The target is a C1q domain-containing protein from Flavobacterium.

Target sequence: MKNLQKTSKRLFLGIIILSLAITSSCSPEDGKDGKDGINGTNASIANTGFHVIPPETFDQSIPNITYTKVQFGVETTDDMNAFNTATSELTIPQNGFYHLSVTLKFFTALPDNSPVVVQLRKNGWQFKSFSQRLGAVPSININGDFSLNAGDVITVFIFQNTGAAQSLDRVANNTYFTGYRVY

Starting minibinder sequence: MSKAEELRAKLKKLIEDAENGEMTPEKMDEIEAAYHAFAEAAEKEGPSKENEEYAEKVKKLIDYAYAKQ

Modelled complex:
Amino acid sequence: MKNLQKTSKRLFLGIIILSLAITSSCSPEDGKDGKDGINGTNASIANTGFHVIPPETFDQSIPNITYTKVQFGVETTDDMNAFNTATSELTIPQNGFYHLSVTLKFFTALPDNSPVVVQLRKNGWQFKSFSQRLGAVPSININGDFSLNAGDVITVFIFQNTGAAQSLDRVANNTYFTGYRVY
Amino acid sequence: MSKAEELRAKLKKLIEDAENGEMTPEKMDEIEAAYHAFAEAAEKEGPSKENEEYAEKVKKLIDYAYAKQ
Repeated sequence: MKNLQKTSKRLFLGIIILSLAITSSCSPEDGKDGKDGINGTNASIANTGFHVIPPETFDQSIPNITYTKVQFGVETTDDMNAFNTATSELTIPQNGFYHLSVTLKFFTALPDNSPVVVQLRKNGWQFKSFSQRLGAVPSININGDFSLNAGDVITVFIFQNTGAAQSLDRVANNTYFTGYRVY
Repeated sequence: MSKAEELRAKLKKLIEDAENGEMTPEKMDEIEAAYHAFAEAAEKEGPSKENEEYAEKVKKLIDYAYAKQ
């Protein structure tokens, strides 16, 4: 029998980007009798929103050509008690289908056509990536809806290639990470 | 040696080192960062069939590595 482990160590062949863990969530665990669509019973959806913003004390420096975890130091909302500001990690508390959205802005305009990449990562591995060339408007967004499992650790990473370190703008309306469990 | 040639050599070494061990997020970050730097420098230096083919090869390797995670 062939030893497939040796083959995988020597060569990576690019075929398809696998960016999502595919797990069906049993979202309708709220309410005792949501089966019949009785509105009063199903209207009692637990609050699941979170909204986090940068540290109040500094604009984070993003080194040139270096994937860097974005720091979020303040929870304006964390209804699931899921975000750790010391590590800037969202730990998923319950299987579900989640909406996630990130807006990042650099403190100053970037040189024209600057390469920038933003990523959502699950347990260290990217599952959503967006690339854009930035310049005078130095803002980028990434978002989506994802099936996530309890215990998944979600982080935001950014890369830029301007030739120098670039600071993220800590103004709350310009840089934030937000979301909720859809079901 | 041109900027793209230096960055290509760095990228080749990172890929070779990764083939000799387990892939980690940190190793993938180094490879992907080196790939972006190489691709940008190669684009600025003008058309090169060798560089274009290598960039496409590495992009496919990166995509495959993510697909296996």

Every structure and binding effect described here is computed; none has been measured.

## Round 1

Could asparagine in place of His36 cost the binder some of its grip?

Result: Yes, the predicted grip loosens sharply. On the binder's second helix, His36 hydrogen-bonds to target Tyr67 and rests against both that ring and target Phe159. Asparagine may be too small and polar for this aromatic patch, though the variant cannot be placed reliably. The starting design remains the parent sequence.

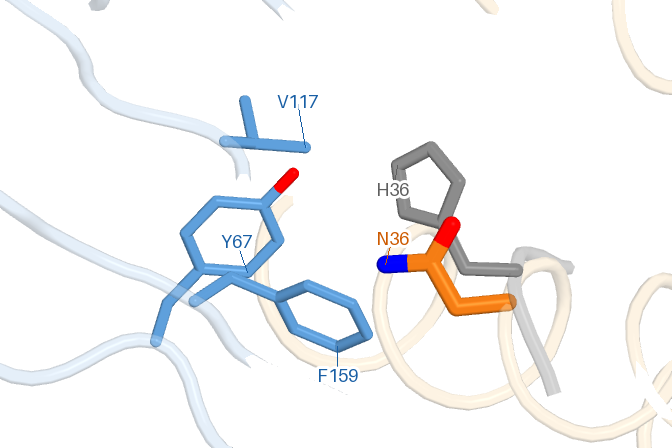
Asparagine (orange) in place of His36 (gray), overlaid on the parent pose, with target Tyr67, Val117 and Phe159 in blue. These views use one predicted model apiece and draw its polar contacts as dashes; the description keeps to bonds found in a majority of the models.

## Round 2

By your best estimate, do methionine in place of Pro25 and phenylalanine in place of Leu61 strengthen, weaken or preserve binding?

Result: They weaken it greatly, by this estimate. Met25 keeps proline's contacts with target Gly124 and Trp125 and adds Arg121, but the binder shifts. Position 61, on the third helix, makes no lasting target contact either way. The contacts do not explain the loss.

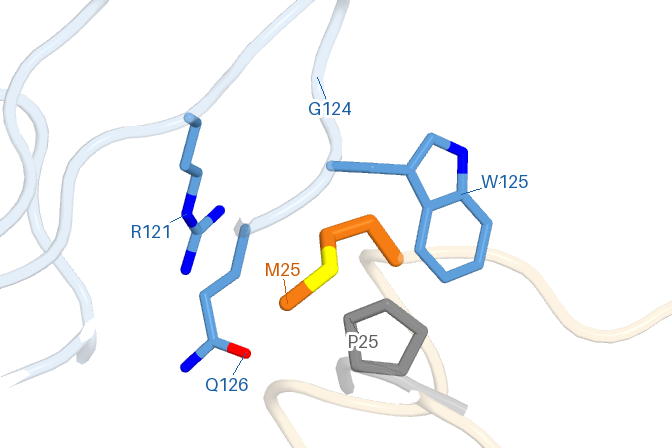
Methionine in place of Pro25, with target Arg121, Gly124, Trp125 and Gln126.

## Round 3

What do you predict for target engagement with aspartate in place of Glu40 and asparagine in place of Tyr66?

Result: Probably stronger engagement. The shorter Asp40 keeps the salt bridge to target Arg133 and also meets Pro115. On the third helix, Asn66 retains tyrosine's contact with target Gln126 but gives up Trp125. The binder shifts and its His36 reaches target Val117, suggesting a closer fit. Both swaps enter the parent sequence, their effects inseparable.

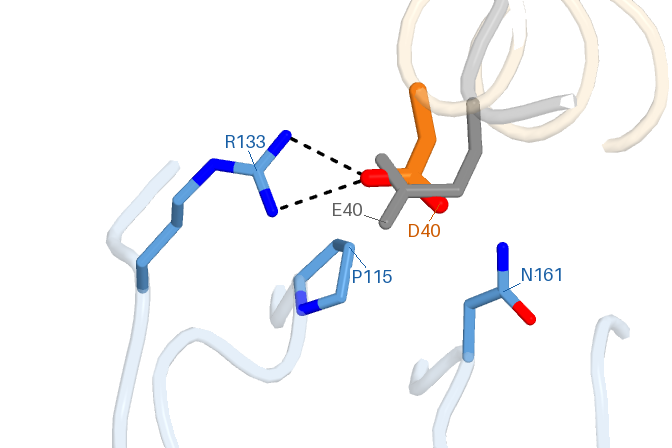
Aspartate in place of Glu40, with target Pro115, Arg133 and Asn161.

## Round 4

With methionine in place of Glu32 and isoleucine in place of Ala37, would the binder hold on more firmly?

Result: No, far less firmly, as modelled. Met32 still lies against target Tyr67 but loses glutamate's hydrogen bond to Gln119. Ile37, like alanine, touches target Ile65. The binder moves, parting Ala33 from target Ile65 and Asp40 from target Pro115. Either the lost acid or the added bulk could be responsible.

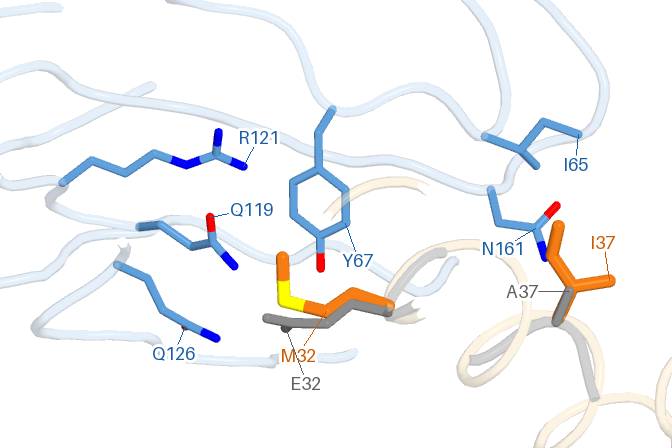
Methionine in place of Glu32 and isoleucine in place of Ala37, with target Ile65, Tyr67 and Gln119.

## Round 5

Could leucine in place of Pro25 and isoleucine in place of Asn66 cost the binder some grip?

Result: Yes, the computed grip loosens. Both inherit the old contacts, Leu25 with target Gly124 and Trp125, and Ile66 with target Gln126. However, Met23 in the binder's nearby loop leaves target Trp125, which may contribute.

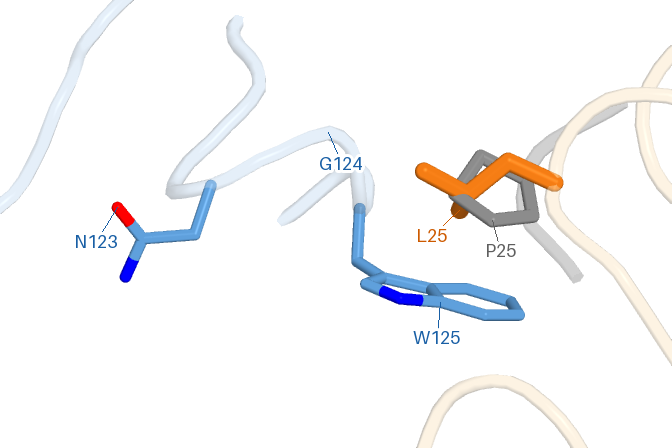
Leucine in place of Pro25, with target Asn123, Gly124 and Trp125.

## Round 6

Would you estimate that alanine in place of Glu43 and glutamate in place of Gln69 strengthen, weaken or preserve binding?

Result: They weaken it severely, by this prediction. Alanine cannot form Glu43's salt bridge to target Arg133. The binder's last residue, now Glu69, leaves target Trp125 and only grazes Gln126. Losing both anchors may explain why the binder adopts a different pose.

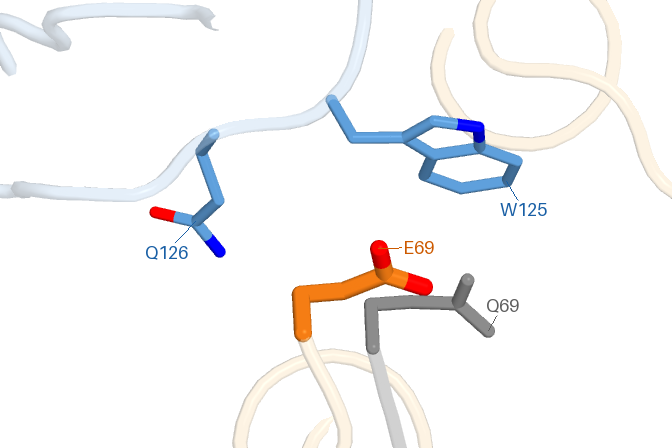
Glutamate in place of Gln69, with target Trp125 and Gln126.

## Round 7

What happens to engagement with glutamine in place of Asp40 and aspartate in place of Gln69?

Result: Much weaker engagement is predicted. Neutral Gln40 loses the bridge to target Arg133 and the contact with Pro115, merely brushing Asn161. Asp69 comes away from target Trp125, and the binder sits differently. Again, the same two target residues lose partners together.

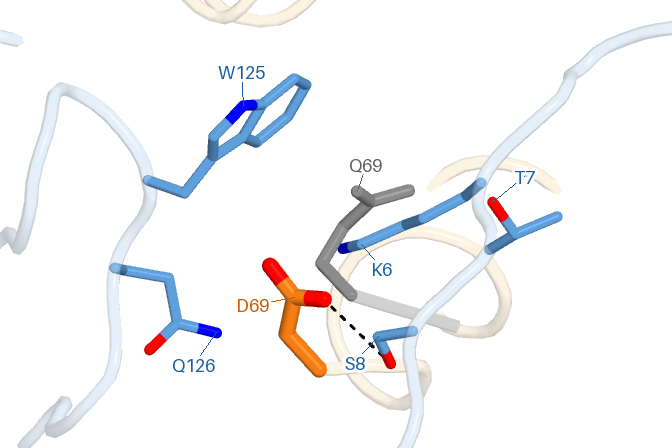
Aspartate in place of Gln69, with target Lys6, Thr7, Ser8, Trp125 and Gln126.

## Round 8

Given phenylalanine in place of Met28 and leucine in place of His36, would the binder hold on more firmly?

Result: No, the expected hold is about as firm as before. Phe28 settles against target Trp125, which methionine only skims. Leu36 touches target Tyr67 and Phe159, without histidine's hydrogen bond to Tyr67 or contact with Val117.

As the binder shifts, Asn66 gains a hydrogen bond to target Gln126, while Glu32 loses its bond to target Gln119. Binder Met23 leaves target Trp125, and binder Lys44 nears the target's likewise positive Arg133. Gains and losses may cancel, and the parent sequence stays.

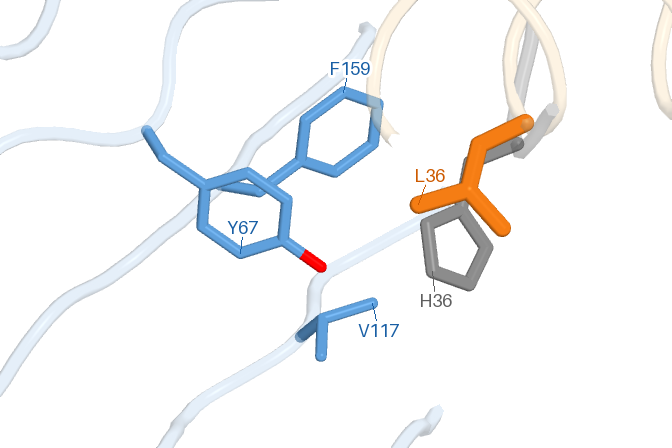
Leucine in place of His36, with target Tyr67, Val117 and Phe159.

## Round 9

Could arginine in place of Glu32 and tyrosine in place of Glu43 cost the binder some grip?

Result: Yes, the modelled grip loosens greatly. Arg32 stays against target Tyr67 and trades a hydrogen bond with Gln119 for one with Gln126, but brings positive charge near target Arg121. Tyr43 touches target Arg133 without a salt bridge. In the shifted pose, Ala33 leaves target Phe159 and Asn66 bonds to the backbone of target Gln126. Poorer charge pairing probably outweighs the new bonds.

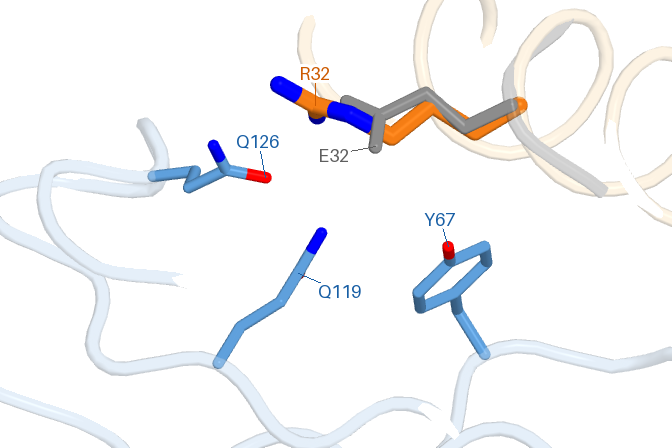
Arginine in place of Glu32, with target Tyr67, Gln119 and Gln126.

## Round 10

What is your best estimate for binding with glutamine in place of Glu32 and tyrosine in place of Gln69?

Result: It weakens sharply, by this estimate. Gln32 still touches target Tyr67 and hydrogen-bonds to Gln119, while Tyr69 keeps the contact with target Trp125. These unchanged partners offer no explanation, though the missing negative charge at 32 may matter.

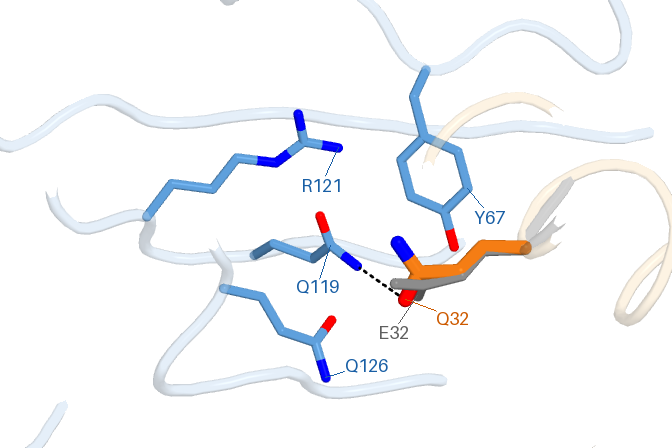
Glutamine in place of Glu32, with target Tyr67, Gln119, Arg121 and Gln126.

## Round 11

Can you predict how aspartate in place of Glu43 and serine in place of Gln69 affect engagement?

Result: Probably far weaker engagement. Asp43 keeps the charge but scarcely reaches target Arg133, losing the salt bridge. The binder shifts, and Ser69 exchanges target Trp125 for glancing contacts with target Ile16 and Leu20. Both side chains may be too short.

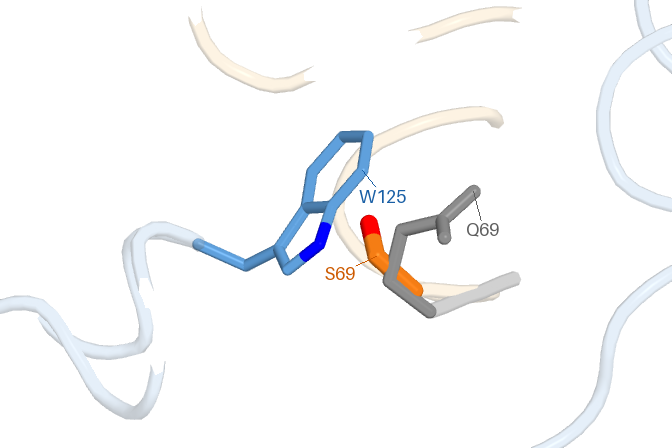
Serine in place of Gln69, with target Trp125.

## Round 12

With threonine in place of Ala33 and asparagine in place of His36, would the binder hold on more firmly?

Result: No, much less firmly, by prediction. In the parent sequence, Ala33 nestles among target Ile65, Tyr67 and Phe159, while His36 bonds to target Tyr67 and touches Val117 and Phe159. The variant has no dependable pose. Asn36 alone has that effect in round 1, so threonine's role is unclear.

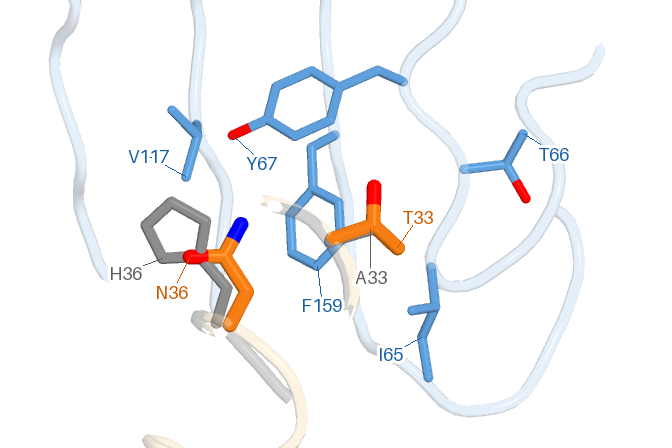
Threonine in place of Ala33 and asparagine in place of His36, overlaid on the parent pose, with target Ile65, Tyr67, Val117 and Phe159.

## Round 13

Could aspartate in place of both Glu32 and Tyr64 cost the binder some grip?

Result: No, the predicted grip tightens. Asp32 keeps glutamate's charge, its contact with target Tyr67 and its hydrogen bond to Gln119. It also gains a hydrogen bond to Tyr67 as binder His36 loses one, and binder Asn66 bonds to the backbone of target Gln126. The shorter acid seems to suit these polar groups. Position 64 has no consistent target contact before or after, but could contribute indirectly. Both swaps join the parent sequence.

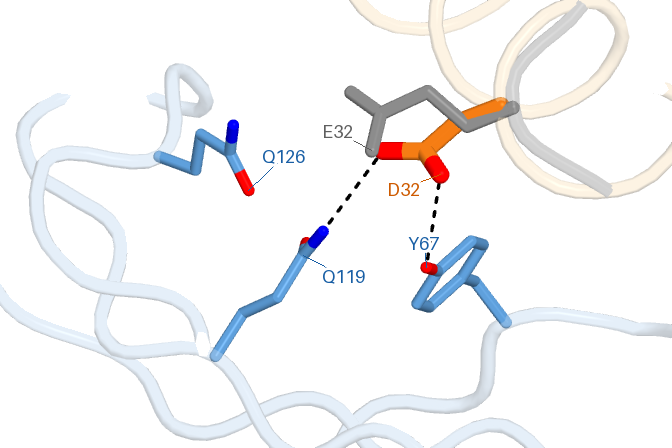
Aspartate in place of Glu32, with target Tyr67, Gln119 and Gln126.

## Round 14

By your estimate, does valine in place of Ala37 strengthen, weaken or preserve binding?

Result: It strengthens binding, as computed. Val37 keeps alanine's contact with target Ile65 and extends to Phe159, although binder Ala33 loses touch with Ile65. The two added methyl groups plausibly cover this hydrophobic patch better. This lone swap earns the credit and enters the parent sequence.

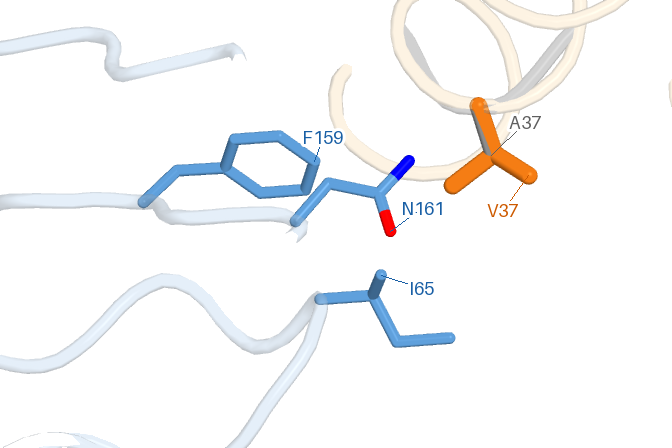
Valine in place of Ala37, with target Ile65, Phe159 and Asn161.

## Round 15

What do you predict for engagement with phenylalanine in place of His36 and glutamate in place of Asp40?

Result: Probably much weaker engagement. Phe36 keeps target Phe159 but trades Val117 for Pro115. Glu40 still bridges to target Arg133, leaving Pro115 and hydrogen-bonding to Asn161. The larger side chains may displace the binder: Val37 leaves target Phe159, and hydrogen bonds break between Asp32 and target Gln119 and between Asn66 and target Gln126. New interactions with target Tyr67, Gly124 and Trp125 apparently cannot compensate.

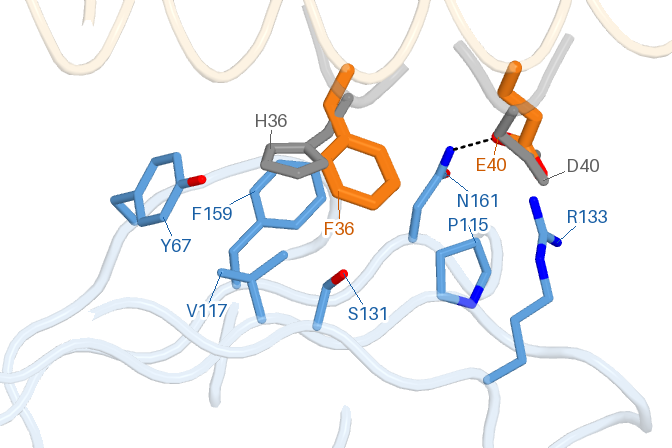
Phenylalanine in place of His36 and glutamate in place of Asp40, with target Pro115, Val117, Arg133, Phe159 and Asn161.

## Round 16

With isoleucine in place of Met28, would the binder hold on more firmly?

Result: No, less firmly, as modelled. Both side chains lie against target Trp125, but binder Met23 now loses that ring, while binder Asp29 gains contact with target Tyr67. Branched isoleucine may leave less room for Met23 than flexible methionine does. The swap is dropped.

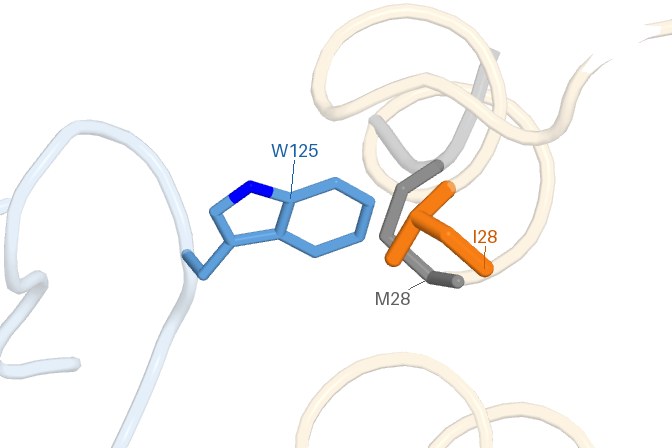
Isoleucine in place of Met28, with target Trp125.

## What the target wants

The best design carries Asp32, Val37, Asp40, Asp64 and Asn66. It has a confidently modelled interface and is predicted to bind far better than the start.

Final sequence: MSKAEELRAKLKKLIEDAENGEMTPEKMDEIDAAYHVFADAAEKEGPSKENEEYAEKVKKLIDDANAKQ

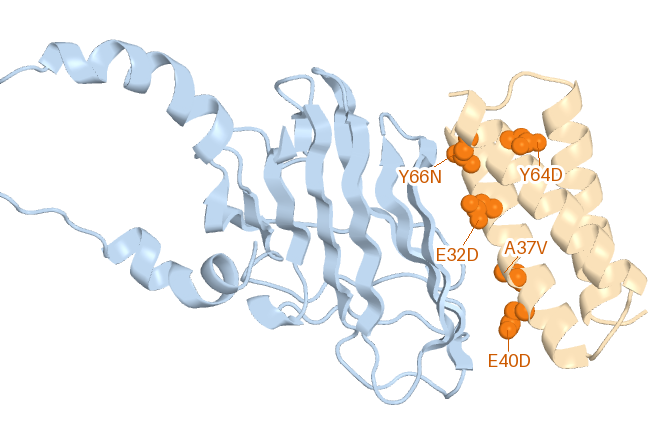
The final complex, with the target pale blue, the binder pale orange and the side chains changed from the start as orange spheres.

The predictions favor acids along the binder's second helix: Asp29 for target Arg121, Asp32 for target Tyr67 and Gln119, and Asp40 and Glu43 for target Arg133. Length seems to matter, short at 32 and 40 and long at 43, though this evidence comes from paired swaps.

Between the acids, they favor modest side chains against the target's hydrophobic Ile65, Val117 and Phe159: alanine at 33, histidine at 36 and valine at 37. Leucine at 36 is tolerated alongside Phe28. Binder Met23, Pro25, Met28 and Gln69 surround target Trp125, and Asn66 hydrogen-bonds to the backbone of target Gln126.

The predictions argue directly against asparagine at 36 and isoleucine at 28. Less certainly, since these changes come in pairs, they disfavor removing the acids at 32, 40 or 43, putting phenylalanine at 36, and replacing Pro25 or Gln69.